# A nanobody against the helical face of FlgN

The nanobody covers a helical surface of FlgN, a flagellar protein from Sporomusaceae. Leucine, isoleucine and valine side chains line this surface, interspersed with amides and charged groups, most of them basic.

Target sequence: MWERLVDVLANMLKLYQALLTISKQKHDILVGAKAQELDALTKQEELLIVQIGKLEVIREKYLQELITVHKFSDENITISKLTEVADQDIGGQITDLLKQFDRITAELVQMNKLNTKLIEQALSFINYNINLLTQNTIGPTYAAKGQQTQGATTRAVLDQKV

Starting nanobody: QVQLVESGGGLVQAGGSLRLSCAASGSTDGILNMGWYRQAPGKQRELVATILAGIYITYADSVKGRFTISRDNAKNTVYLQMNSLKPEDTAVYYCRHFIFEDEDLESYWGQGTQVTVSS

Numbering runs sequentially along each chain and follows no antibody scheme. All structures and binding outcomes here are computed predictions, not measurements.

At the start, CDR1 hydrogen-bonds to target Q51, CDR2 lies over the region around A18 and L48, and CDR3 reaches across to R4, K61 and Y62. Each mutant is made from the baseline, the best design so far, and compared with it.

## CDR2 and the flanks of CDR3

L52->I, in CDR2, is predicted to strengthen binding and becomes the baseline. Both isomers rest against target K14 and L15, but their surroundings shift. Binder F98 gains target D7 and N11, Y56 trades K14 for T21, A53 leaves Q51, and E101 loses its salt bridge to K54. Branching nearer the backbone may seat the loops differently.

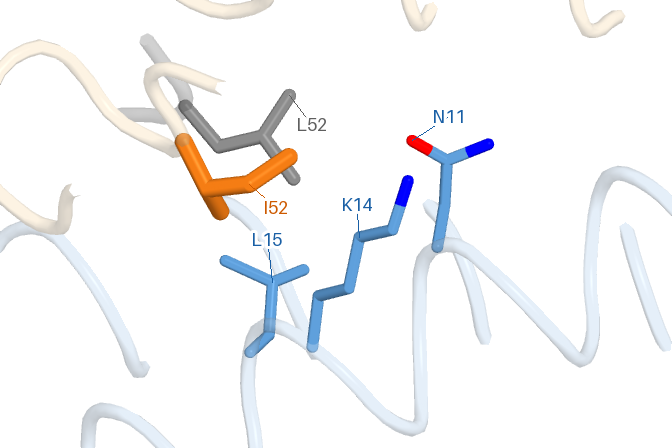
L52->I beside target N11, K14 and L15, with the old side chain gray, the new one orange and target residues blue. In every panel, a dashed line is a polar contact in that particular model; some don't hold up in repeat predictions, and the text doesn't count them.

F98->Y, in CDR3, leaves predicted binding essentially unchanged, so F98 stays. The ring keeps target N11 and loses D7, while binder E103 picks up target V57. The added hydroxyl brings no evident benefit.

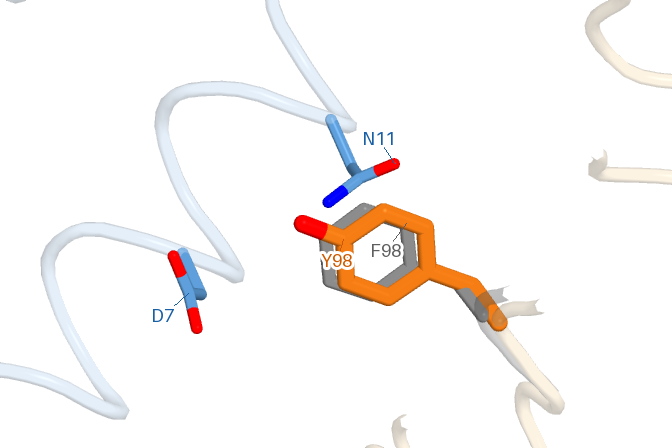
F98->Y with target D7 and N11.

E106->D, later in CDR3, ranks far worse. Neither acid holds a steady contact with the target, so direct contacts do not explain this. Elsewhere, binder I55, Y56 and F98 lose target L48, T21 and D7 respectively, which may reflect an indirect effect on the pose.

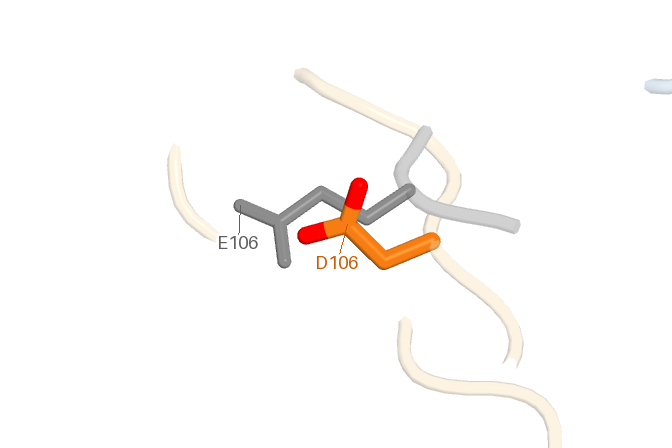
E106->D, with no target residue near enough to draw.

Y56->L/F98->W, spanning CDR2 and CDR3, is computed to be strongly unfavorable. Tyrosine covers target Q17, A18 and T21, whereas leucine meets K14 and A18. Tryptophan hydrogen-bonds to target N11 but gives up D7. Binder N33 also loses its bond to target Q51, and L105 slips off D7 and V8. Either change of shape could be responsible.

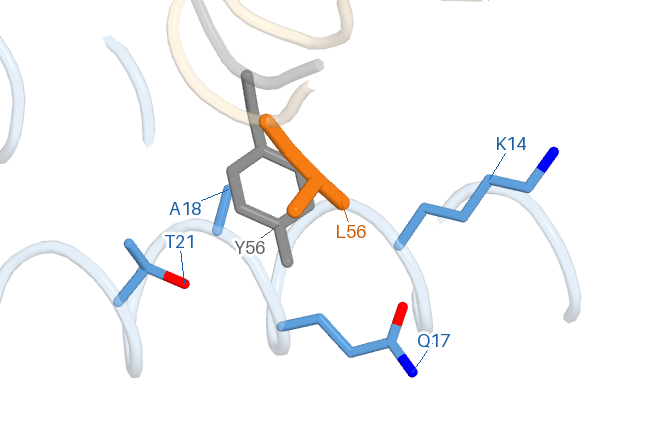
Y56->L with target K14, Q17, A18 and T21.

## The charged contacts of CDR3 and the CDR2 edge

I52->L/D104->N is predicted to weaken binding. Residue 52 still meets target K14 and L15. In CDR3, D104 has a salt bridge to target R4 and a hydrogen bond to Y62, while the neutral amide only grazes I58 and Y62. Undoing the earlier gain at 52 could explain the drop, so the cost of removing the charge is uncertain.

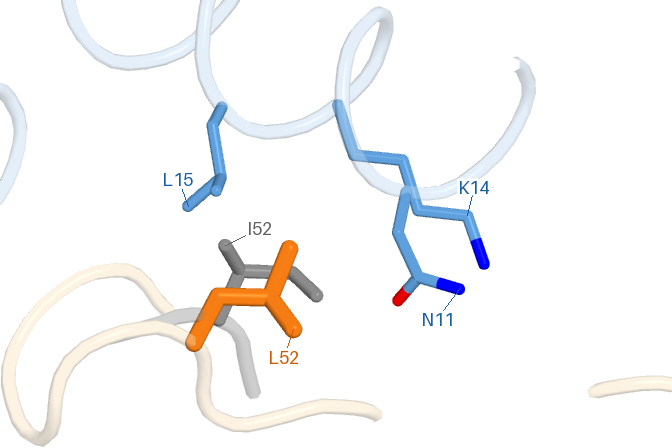
I52->L with target N11, K14 and L15.

F98->Y/E103->D ranks about level with the baseline and is not kept. Y98 again loses target D7. The shorter acid at 103 retains the backbone hydrogen bond to target K61 and adds a salt bridge to it, yet this pairing brings no net gain, perhaps because water competes for such charges.

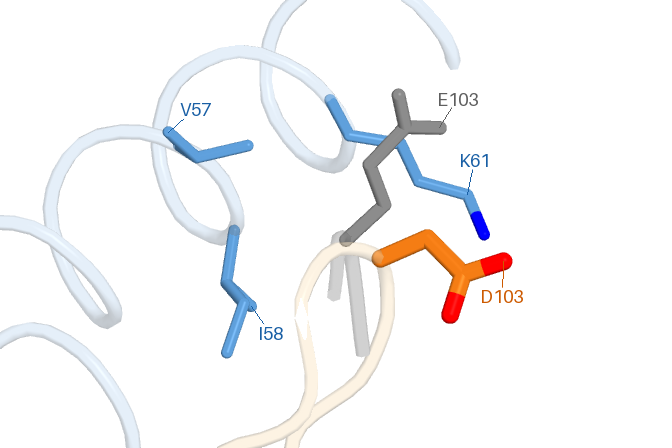
E103->D with target V57, I58 and K61.

With R96->E/D104->H, both in CDR3, predicted binding is sharply reduced. R96 pairs with target D7, and glutamate puts a negative charge beside that acid, although it finds a salt bridge to K14. Histidine gives up the bonds to target R4 and Y62, making only glancing contacts. Poorer charge matching is a likely cause, but neither mutation is isolated.

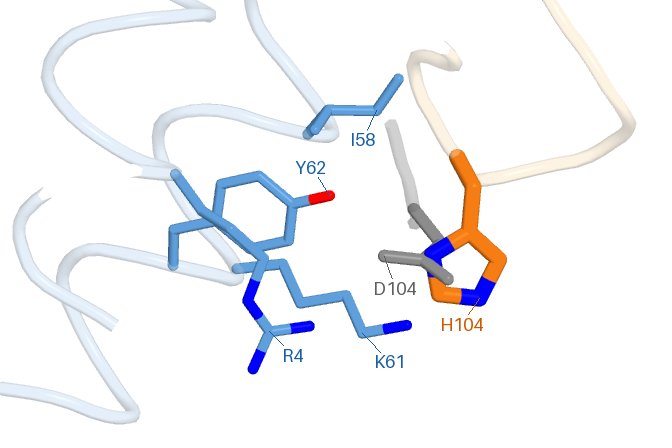
D104->H with target R4, I58, K61 and Y62.

I55->T, in CDR2, is computed to be roughly neutral, and isoleucine stays. It leans on target Q44 and L48, while the smaller, polar threonine makes no lasting contact. That patch apparently contributes little.

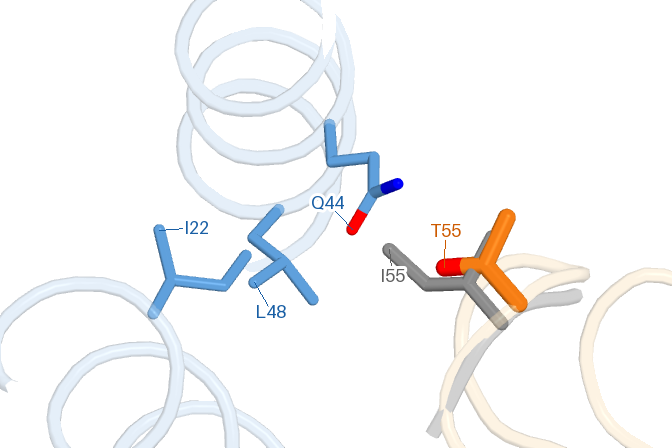
I55->T with target I22, Q44 and L48.

## CDR3 over the hydrophobic patch

L105->A is expected to hurt binding badly. Leucine nestles among target D7, V8, I58 and Y62, with a backbone hydrogen bond to Y62. With alanine, the nanobody cannot be placed reliably, so its contacts are unknown. A methyl group is probably too small to fill the site.

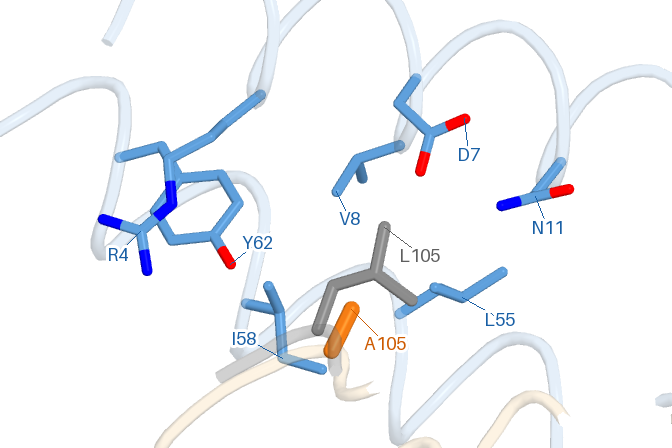
L105->A with target residues including D7, V8, I58 and Y62.

F100->H ranks far worse. The phenyl ring lies against target N11, Q51, K54 and L55, and the histidine mutant yields no trustworthy arrangement of the complex. A smaller, more polar ring presumably suits the target's leucine and the aliphatic stem of its lysine poorly.

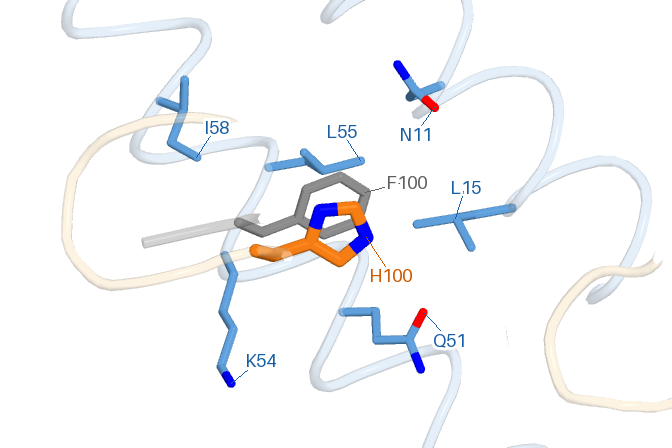
F100->H with target residues including N11, Q51, K54 and L55.

L105->G is predicted to weaken binding greatly. It removes the side chain that meets target V8 and I58, and again the binding geometry is uncertain. Glycine may loosen the loop too, but the alanine result suggests that lost bulk is explanation enough.

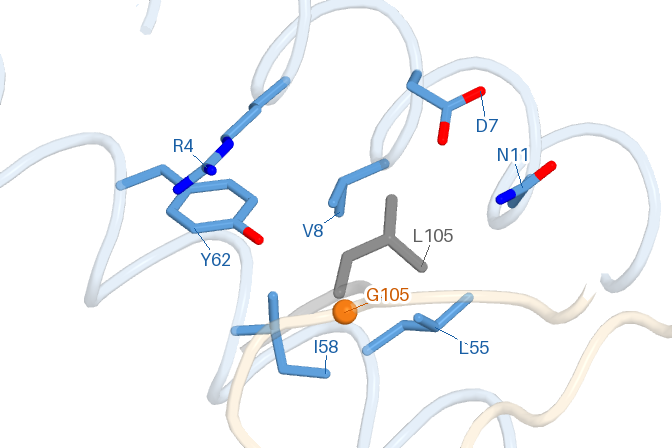
L105->G with target residues including V8, I58 and Y62.

E103->P is computed to be highly unfavorable. The backbone hydrogen bond to target K61 disappears, and proline merely brushes I58 and Y62. CDR2 shifts as well, with binder I55 leaving target Q44 and L48 for T21. Proline's constrained backbone probably reshapes CDR3 and alters the whole fit.

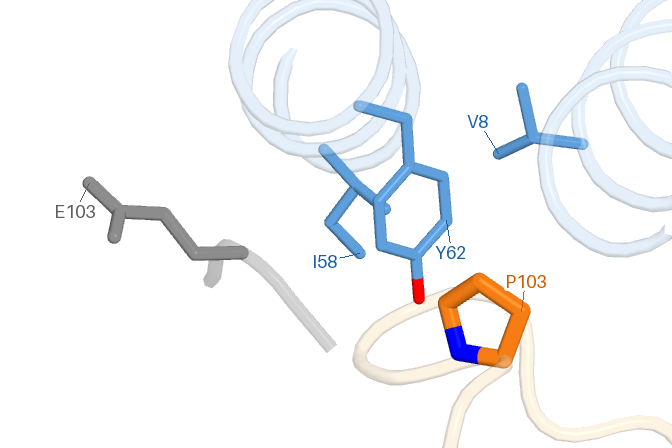
E103->P with target V8, I58 and Y62, the old binder superimposed on the new pose.

## CDR1 and the CDR3 tip

N33->L/E103->K ranks far better and becomes the baseline. In CDR1, residue 33 exchanges a hydrogen bond to target Q51 for packing against K14, and its neighbor L32 gains target N11, L15 and Q51. Binder F100 cedes N11 and Q51, and L105 leaves D7. K103 keeps the backbone bond to target K61. Closer CDR1 packing is a plausible source of the gain, though the two mutations are not tested separately.

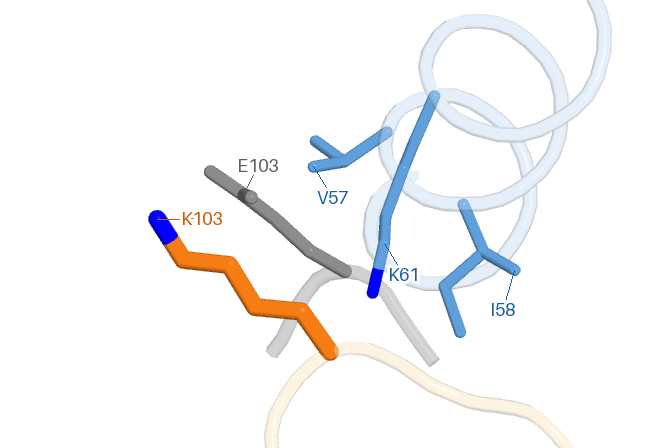
E103->K with target V57, I58 and K61.

With L105->V, predicted binding is greatly reduced. In this baseline, leucine reaches target V8, N11, L55 and I58. Valine retains only V8 and I58 and loses the backbone bond to Y62, while binder L32 slides toward target L47 and L48. Hydrophobicity without leucine's reach and shape seems insufficient.

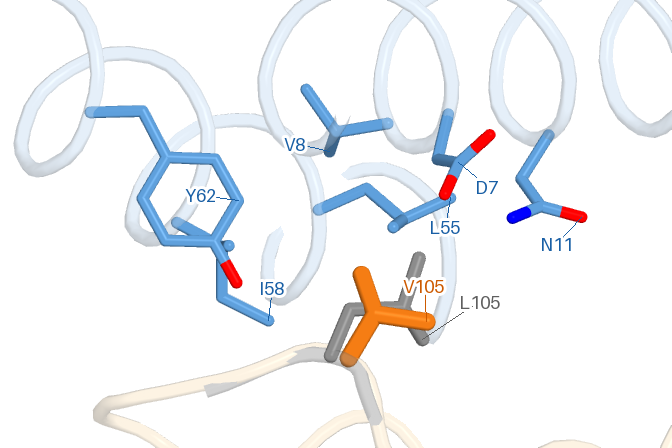
L105->V with target residues including V8, N11, L55, I58 and Y62.

K103->N makes no appreciable difference to predicted binding, and lysine stays. Asparagine preserves the backbone bond to target K61. The earlier gain therefore does not appear to need a positive charge here, although removing glutamate may have contributed.

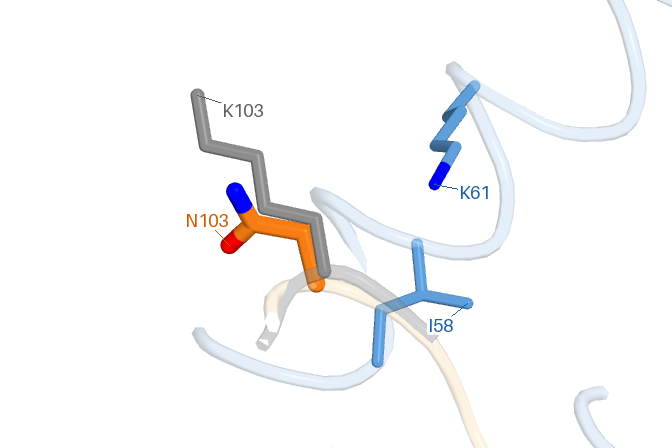
K103->N with target I58 and K61.

L33->F is expected to hurt binding severely. The ring still touches target K14, but binder L32, I52 and L105 all lose target N11. The bulkier side chain may wedge the surrounding loops away from that helix.

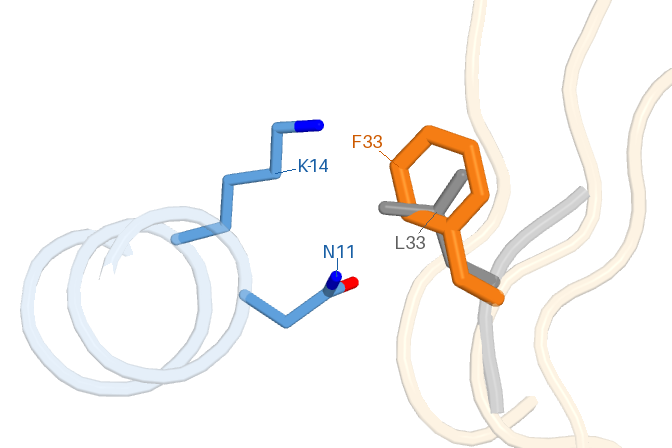
L33->F with target N11 and K14.

## The whole interface

The best design carries N33->L/L52->I/E103->K. It ranks far better than the start, and its interface is predicted with confidence.

Final nanobody: QVQLVESGGGLVQAGGSLRLSCAASGSTDGILLMGWYRQAPGKQRELVATIIAGIYITYADSVKGRFTISRDNAKNTVYLQMNSLKPEDTAVYYCRHFIFEDKDLESYWGQGTQVTVSS

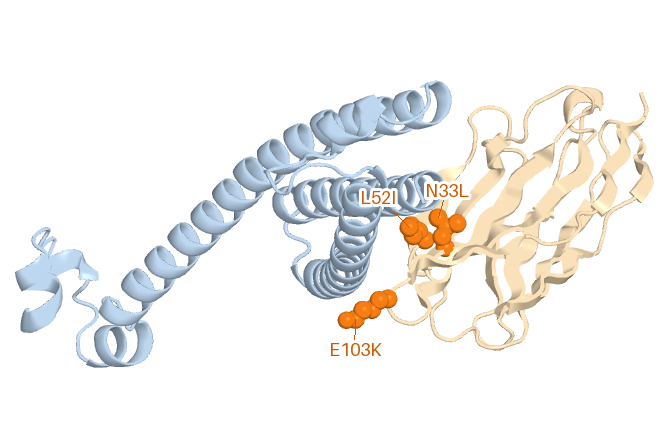
The final complex, with the target pale blue, the binder pale orange and the side chains changed from the start as orange spheres.

The predictions favor a binder that anchors CDR3 with well-fitted hydrophobic side chains: phenylalanine at 100 against target K54, L55 and I58, and leucine at 105 among V8, N11, L55 and I58. Beside these, the favored arrangement has binder L32 over target N11 and L15, leucine rather than phenylalanine at 33, and isoleucine rather than leucine at 52.

Around this core, the best model pairs binder R96 with target D7, D104 with R4 and K61, and E106 with R4, and it keeps the rings of binder Y56 and F98. Support for R96, D104 and Y56 comes only from double mutants, so it is less firm. Binder position 55 tolerates threonine and 98 tolerates tyrosine, while 103 seems to accept varied polar side chains provided the backbone bond to target K61 survives.

The computed results argue against shortening the binder's side chain at 105 or 106, and against histidine at 100, proline at 103 or phenylalanine at 33.